The target was Na(+)-translocating NADH-quinone reductase subunit B from an unclassified Marinobacterium.

Target sequence (possibly a single domain): MKVTIDQLQSQRPKIHELRLKSFECEHYLVQVTTDQGESLVYADNGKPALFRSQLAAKFPFKGLEVARATLEHQSTYNEMIGLDVGSVEPLVVDISLPDADLS

Starting nanobody, numbered sequentially: DVQLVESGGGSVQAGGSLRLSCAASGKDILILAMGWFRQAPGKEREGVAAGVFLTDRIYYADSVKGRFTVSLDNAENTVYLQMNSLKPEDTALYYCAALVLRTRSRVRLSDEYYWGQGTQVTVSS

Computed backbone of the complex, before any changes:
């Protein structure tokens, strides 16, 4: 049961956390936490919603009730190709809410 | 649960070629990246090559550039490693690894690394 941008915009649930998941330079996936749990956000075409900037990733959520926005950095490919031999925990930081951004 | 199925290892003379494959399967998952690591006896495990499924970006260790080629099949969650111009120093146990994102959870989503069992590649002089 995929959570899509269309569904979020129409159903307008309370989003307890909007988390941007950064991987590779300039690529972002979006995760939402609602009363239904945590879900990866999909585009309306059935593929994961993929954005090239933080501003683009937040834009669909302007006007929705978002209590917290965060950015999670992943070092996934460094570990995959052996550039970082140690285990690295994701870094999660607070970022500006979608409604606070100038569009 | 996530399963990785590796195939394609074996023995070959120097200058020869081998093709490895690894397919990932599981429910409610998104494969972010898959790659190949290797470990020779008495040495540390090292990264060989990796591909990022959402971007199609491919990365290689310097020691294999020009000789090895990674390709991705997004529809089948599969990574391939074409190994050409093999050298005795390429002899190692080759592991497939996958970085997997769970697409939903009632508790907490987390990213997980999964590893294959490894397949032996032996290159004789």
């Amino acid at each position: 049961m995929k959570v899509t941008i269309d569904q979020l915009q129409s159903q307008r649930p309370k989003i307890h956390e909007l988390r941007l998941k950064s991987f590779e330079c300039e690529h972002y996936l979006v995760q939402v936490t609602t009363d239904q749990g945590e879900s990866l956000v999909y585009a309306d075409n059935g593929k994961p919603a993929l954005f090239r900037s933080q501003l683009a990733a937040k834009f669909p959520f302007k006007g929705l009730e978002v209590a917290r926005a965060t950015l999670e950095h992943q070092s996934t490919y460094n570990e995959m190709i052996g550039l970082d031999v140690g285990s690295v925990e994701p870094l999660v930081v607070d970022i500006s809410l979608p409604d606070a951004d100038l569009s | 649960d996530v399963q990785l199925v590796e195939s394609g290892g074996g023995s070959v003379q120097a200058g020869g070629s081998l093709r490895l494959s690894c397919a990932a399967s599981g429910k409610d998952i998104l494969i972010l990246a898959m790659g190949w690591f290797r470990q020779a006896p008495g040495k540390e495990r090292e990264g060989v090559a990796a591909g990022v499924f959402l971007t199609d970006r491919i990365y290689y260790a310097d020691s294999v550039k020009g000789r090895f080629t990674v390709s991705l099949d997004n529809a089948e969650n599969t990574v391939y490693l074409q190994m050409n111009s093999l050298k005795p120093e390429d002899t190692a146990l080759y592991y497939c690894a996958a970085l997997v994102l769970r697409t939903r959870s009632r508790v907490r989503l987390s990213d997980e690394y999964y590893w294959g069992q490894g397949t032996q590649v032996t290159v004789s002089s």

All structures and binding effects here were predicted, not measured, and could be mistaken.

## Candidate 1

Predicted binding after T103L, in CDR3, was better than that of the starting design. The threonine had lain against target Leu40, sharing a backbone hydrogen bond with it, whereas leucine only grazed target Met1. Elsewhere, binder Ala33 and Ala50 gained contacts with target Tyr77 and Met80, respectively. The benefit may have come from this resettling rather than from the leucine's own contacts. This became the working design.

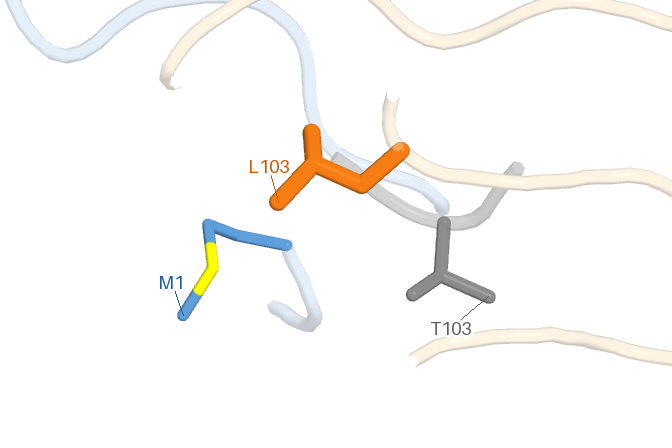
T103L near target Met1, with the old binder superposed on the new pose, the old side chain gray, the new one orange and the target blue. The close-ups each come from a single predicted structure, whose polar contacts are dashed; some don't hold up in repeat predictions, and the text doesn't count them.

## Candidate 2

With G35W, L54I, R57P and L103M, affinity was expected to decrease. In CDR1, Trp35 reached the target's helical Thr76, Tyr77 and Met80, but the binder moved. In CDR2, Ile54 kept only target Leu29, where leucine had also met Phe23 and Pro48, and Pro57 lost the arginine's contact with target Glu24. The weakened CDR2 contacts may have outweighed the tryptophan's new ones.

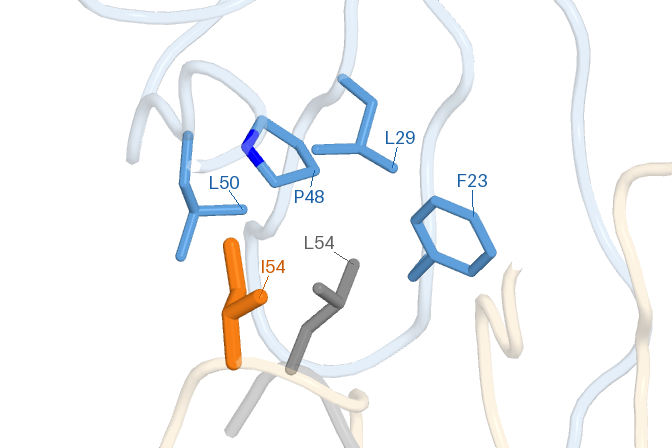
L54I with target Phe23, Leu29, Pro48 and Leu50.

## Candidate 3

According to the model, V52K, L103T, V107S and L109K together likely had little effect on binding. In a changed pose, CDR2 Lys52 formed a salt bridge with target Glu24, and Thr103 regained its backbone bond to target Leu40. However, CDR3 residues 107 and 109 lost their hydrogen bonds to target Glu38, and lysine gave up the leucine's fit against target Gln31, Ser39 and Leu40. Gains and losses plausibly cancelled, and the working design was kept.

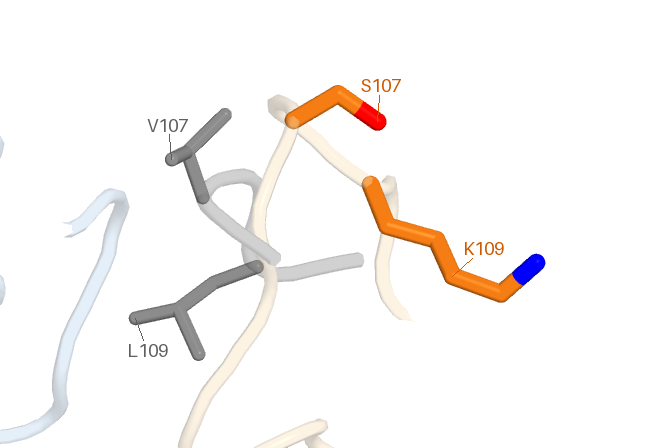
L109K and V107S, with the old binder superposed on the new pose and no target residue near enough to show.

## Candidate 4

Modelled binding after A33W, Y59M, L99V and D111H was worse than that of the working design. Trp33 in CDR1 met target Thr76 and Met80 as the binder repositioned. CDR2 Met59 lacked the tyrosine's hydrogen bond to target Glu24. In CDR3, the shorter Val99 fell away from target Thr76 and Tyr77, while His111 kept a hydrogen bond to target Gln74 but lost the aspartate's salt bridge with Lys21. Any of these losses could have contributed.

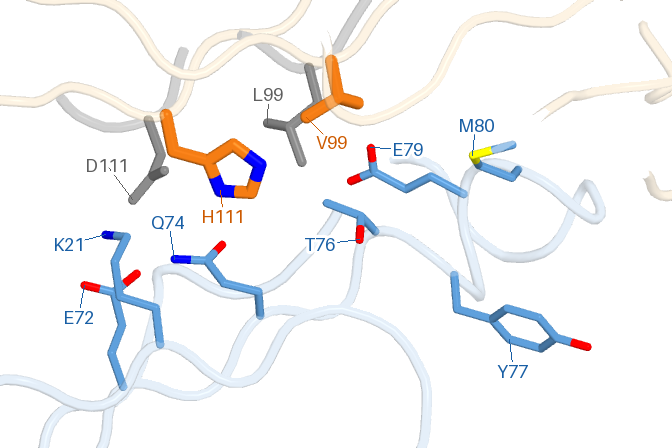
D111H and L99V with target Lys21, Gln74, Thr76 and Tyr77.

## Candidate 5

Given L30I, Y59R, L101G and V107L, predicted affinity fell sharply. The binder could not be placed reliably, so new contacts were unknown. Previously, CDR1 Leu30 had touched target Pro48, Tyr59 had met target Glu24 and Ile81, and Val107 had bonded to the backbone of target Glu38. Glycine at 101 removed a CDR3 side chain that had rested on target Leu40 and may have loosened the loop, though its role was not isolated.

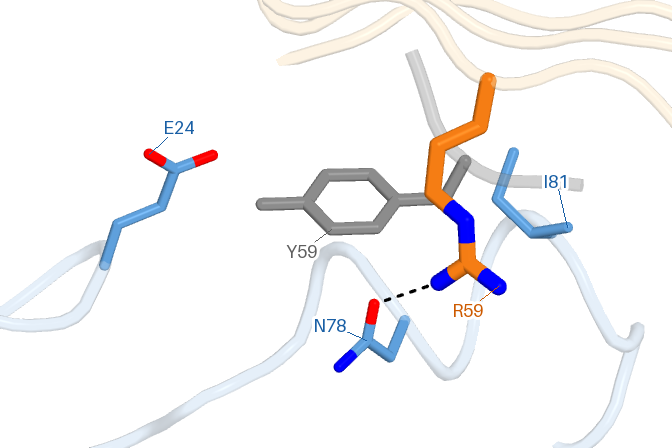
Y59R with target Glu24, Asn78 and Ile81.

## Candidate 6

The model indicated that R57F, L101F, L109I and Y113V likely diminished binding greatly. Phe57 stayed against target Glu24, Ile109 preserved the leucine's contacts, and Phe101 added target Lys21 and Leu29. At the end of CDR3, Val113 only brushed target Met80, on which the tyrosine had rested, and binder Ala50 lost Met80 too. Poorer coverage of this hydrophobic residue may have mattered, but the contacts did not explain so large a drop.

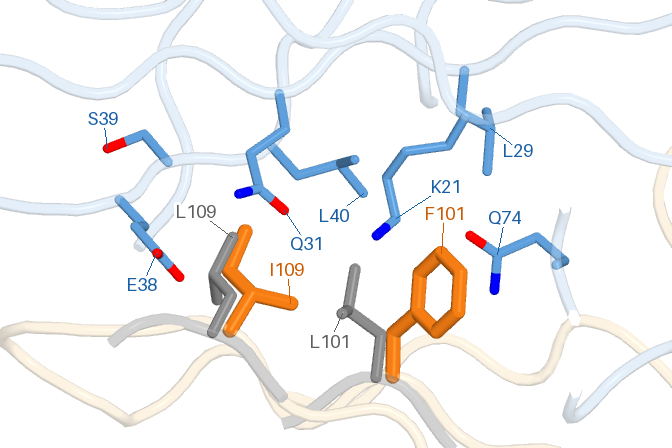
L109I and L101F with target Lys21, Leu29, Gln31, Glu38, Ser39 and Leu40.

## Candidate 7

After G35Q alone, computed binding was weaker than the working design's. Glycine had hardly touched target Met80, while glutamine lay against it and hydrogen-bonded to its backbone. However, framework Phe37 lost target Leu83 and Val85, and binder Leu54 lost target Pro48. Like the earlier tryptophan, a larger side chain here seemed to gain local contact at its neighbors' expense.

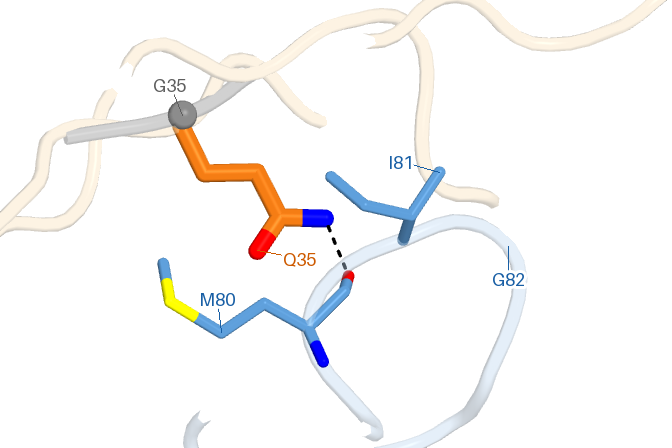
G35Q with target Met80, Ile81 and Gly82.

## Candidate 8

With V52L, I58T, L103T and E112Y, affinity was predicted to drop steeply. No dependable binding arrangement emerged. Binder Val52 had rested on target Tyr77, while CDR2 Ile58 and CDR3 Glu112 had made no lasting contact. L103T reversed the earlier favorable mutation, but candidate 3 had absorbed the same reversal, so the cause remained unclear.

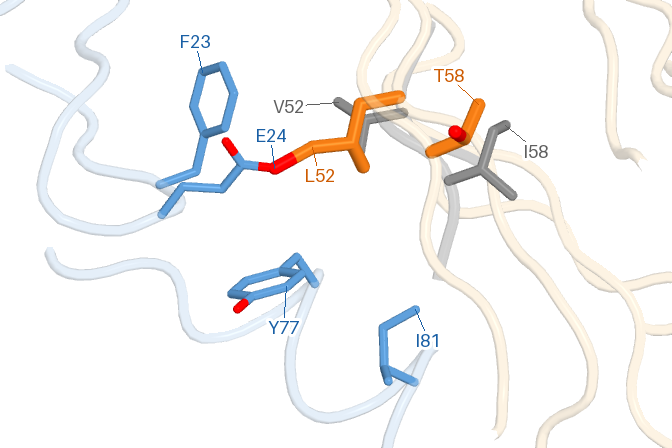
V52L and I58T with target Phe23, Glu24, Tyr77 and Ile81.

## Candidate 9

By the model's account, V52K, L109K, D111S and E112L likely weakened binding severely. The complex was too uncertain for contacts to be read. Both lysines had been tolerated in candidate 3, albeit with different partners. That cast suspicion on replacing the CDR3 acids: Asp111, which had paired with target Lys21, and Glu112, which had also changed in candidate 8.

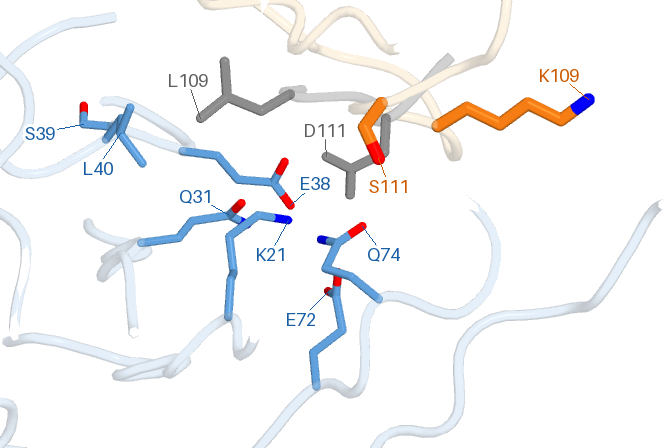
L109K and D111S, with the variant superposed on the earlier pose, near target Lys21, Gln31, Glu38 and Gln74.

## Candidate 10

Predicted binding after M34L and L109Y was far below that of the working design. The model found no convincing placement. CDR1 Met34 had only skimmed target Met80, whereas binder Leu109 had fitted against target Gln31 and the strand from Glu38 to Leu40. Tyrosine may have been too bulky there, although M34L could also have disturbed the nanobody's core.

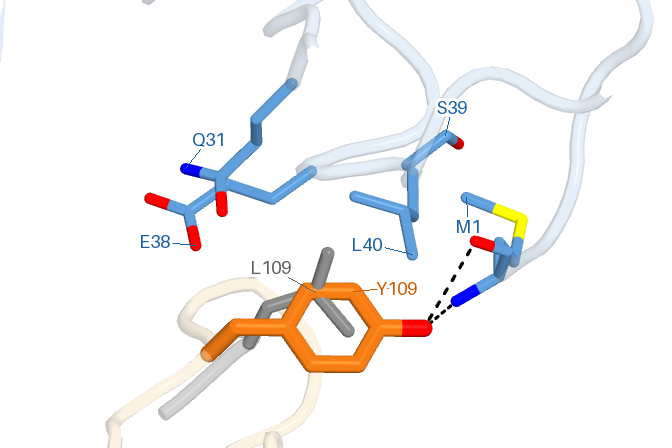
L109Y with target Met1, Gln31, Glu38, Ser39 and Leu40.

## Candidate 11

With T55I and L103H, affinity was expected to increase. In CDR2, isoleucine gave up the threonine's hydrogen bond to target Glu24, but stayed against Glu24 and His27 and added Phe23, whose ring suits a nonpolar partner. Binder Arg57 gained a hydrogen bond to the Glu24 backbone. His103 settled against target Met1 and bonded to its backbone, where leucine had made only glancing contact. Either mutation could have helped, and both entered the working design.

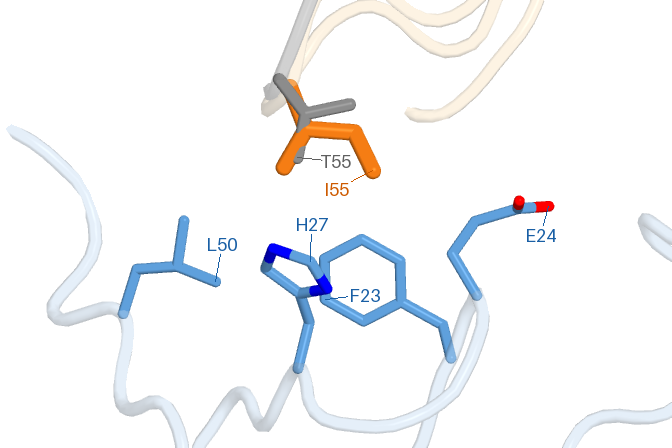
T55I with target Phe23, Glu24, His27 and Leu50.

## Candidate 12

The model suggested that V52L, I58T, Y59R and A97L likely enhanced binding. Leu52 traded target Phe23 for Tyr77 and Ile81, while Thr58 only grazed Ile81. Arg59 gave up the tyrosine's hydrogen bond to target Glu24 and lay along Ile81 and Leu83. At the base of CDR3, Leu97 reached target Met80 and Val85, where alanine had made no stable contact.

Fuller coverage of this hydrophobic patch was a plausible reason, and all four mutations were carried forward. V52L, I58T and Y59R had appeared in much poorer candidates, showing how a combination's outcome can mislead about its members.

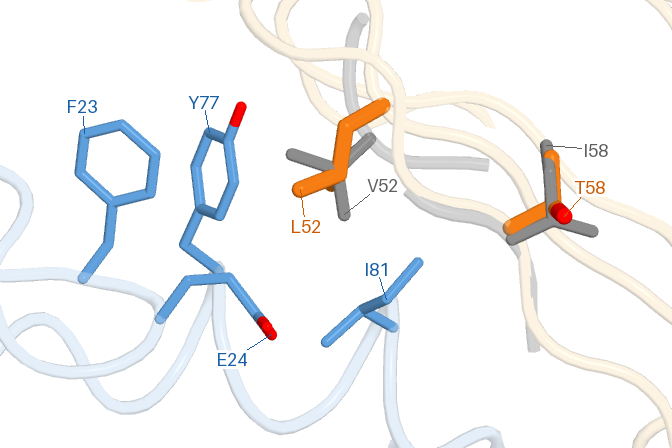
V52L and I58T with target Phe23, Glu24, Tyr77 and Ile81.

## Candidate 13

Modelled binding after I55Q, T58I, V107S and Y113I fell short of the working design's. Gln55 hydrogen-bonded to target His27 but left Phe23 and Glu24. Ser107 kept its backbone bond to target Glu38 but lost Gly37. Ile113 still touched target Thr76, without the tyrosine's hydrogen bond or its reach to Met80 and Val85. The reduced nonpolar contact probably outweighed the new polar bond.

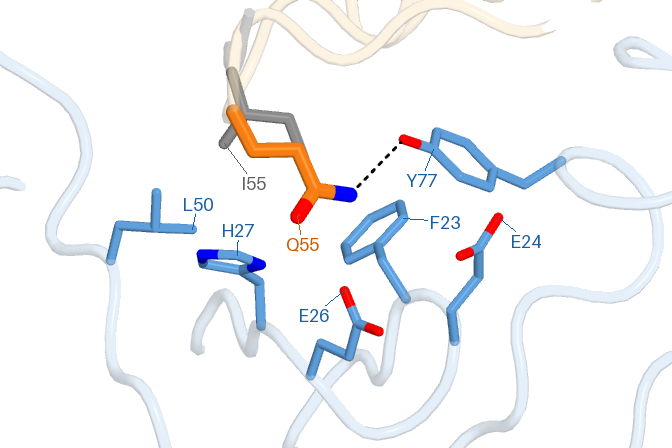
I55Q with target Phe23, Glu24, His27 and Leu50.

## Candidate 14

Given L54Y, L99S, H103M and L109Q, predicted affinity decreased greatly. The binder sat differently, with Tyr54 losing target Leu29, Ser99 losing target Tyr77, and Gln109 leaving the target strand around Glu38. Met103 bonded to the backbone of target Met1 and touched Leu40. Exchanging well-seated leucines for more polar residues likely cost more than this could repay.

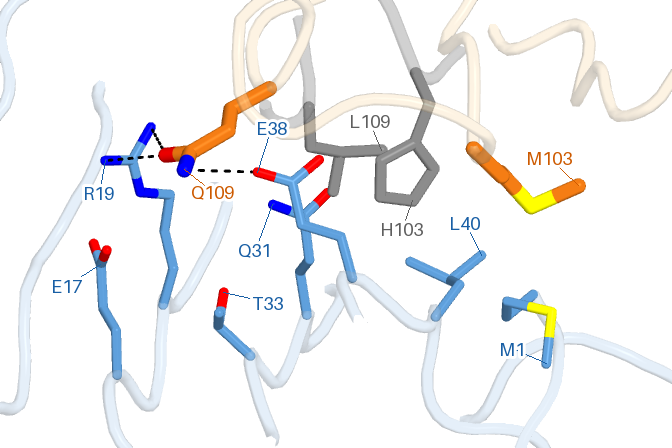
L109Q and H103M, with the old binder superposed on the new pose, near target Met1, Arg19, Gln31, Glu38 and Leu40.

## Candidate 15

According to the model, R102P in CDR3 likely diminished binding. Neither arginine nor proline made lasting target contact. Yet binder His103 lost its hydrogen bond to target Met1, and binder Val107 lost target Gly37 and its backbone bond to Glu38. Proline restricts the backbone and probably bent the loop away from these partners.

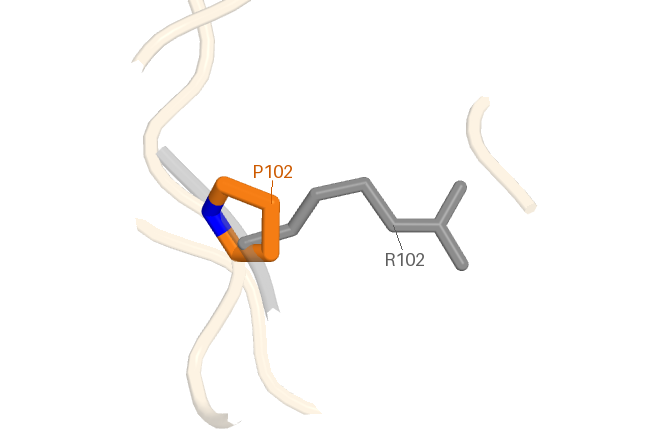
R102P, with no target residue near enough to show.

## Candidate 16

After L52K, R59Y, H103T and L109R, computed binding was poorer than that of the working design. Lys52 formed a salt bridge and Tyr59 a hydrogen bond with target Glu24, but both positions lost Ile81. Thr103 moved from target Met1 to Leu40 and Tyr42. Arg109 scarcely touched target Glu38, and binder Val107 lost its bond there. The added polar contacts apparently could not compensate.

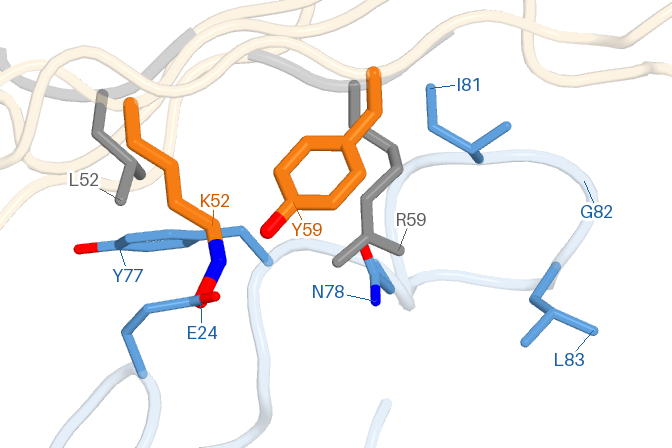
L52K and R59Y with target Glu24, Tyr77, Ile81 and Leu83.

## Candidate 17

With M34L, R57F, D111N and Y113N, affinity was expected to decline. Leu34 skimmed target Met80 much as methionine had. Phe57 lost the arginine's salt bridge with target Glu24, and Asn111 switched its hydrogen bond from target Gln74 to Glu72. Asn113 lost the tyrosine's bond to target Thr76 and its contacts with Met80 and Val85. The losses at binder positions 57 and 113 seemed the likeliest causes.

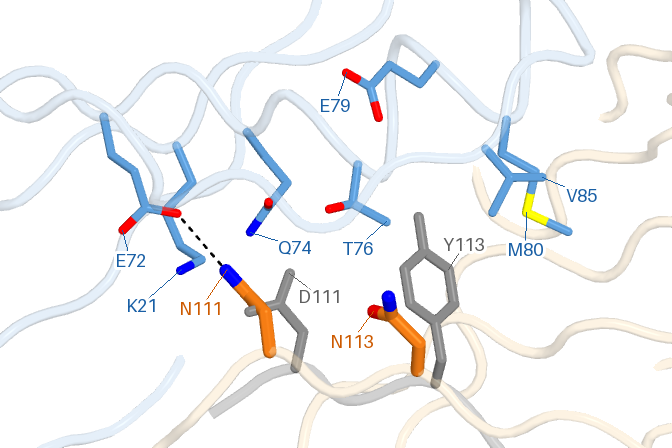
D111N and Y113N with target Glu72, Gln74, Thr76, Met80 and Val85.

## The final design and the target's preferences

Candidate 12 was the best overall, differing from the start by V52L, T55I, I58T, Y59R, A97L and T103H. Its predicted binding was far better than the starting nanobody's, with moderate confidence in the interface.

Final sequence: DVQLVESGGGSVQAGGSLRLSCAASGKDILILAMGWFRQAPGKEREGVAAGLFLIDRTRYADSVKGRFTVSLDNAENTVYLQMNSLKPEDTALYYCLALVLRHRSRVRLSDEYYWGQGTQVTVSS

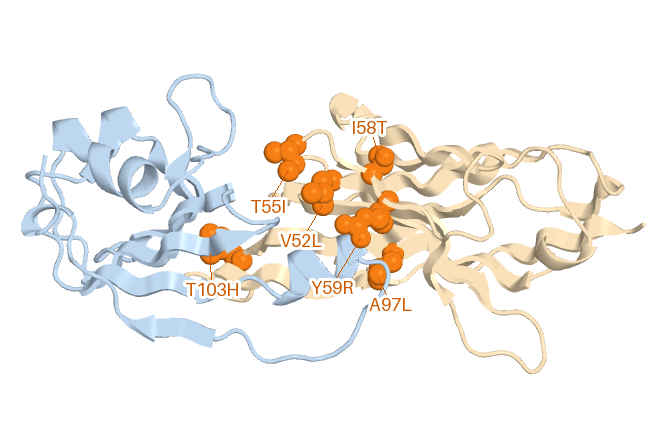
The final complex, with the target pale blue, the binder pale orange and side chains differing from the start as orange spheres.

The predictions favored broad, mostly nonpolar coverage of the target's Thr76, Tyr77, Met80, Ile81, Leu83 and Val85. The binder supplied this through leucines at 52, 97 and 99, the rings of Phe37 and Tyr113, and the long side chain of Arg59. Nearby, aliphatic residues at binder positions 54 and 55 suited target Phe23, His27, Leu29 and Pro48, while binder Arg57 offered a positive charge to target Glu24.

Along the target strand from Glu38 to Leu40, the predictions favored leucines at binder positions 101 and 109, and a CDR3 shape that let Val107 and Leu109 hydrogen-bond to Glu38. Binder His103 and Asp111 added hydrogen bonds to target Met1 and Gln74, respectively.

Single mutations argued against glutamine at binder position 35 and proline at 102. Combined mutations, with less certainty, argued against shrinking Leu99 or Tyr113, removing the charges at 57, 111 or 112, and putting bulky or polar residues at 109. New hydrogen bonds and salt bridges generally did not improve predicted binding when they came at the cost of hydrophobic contact.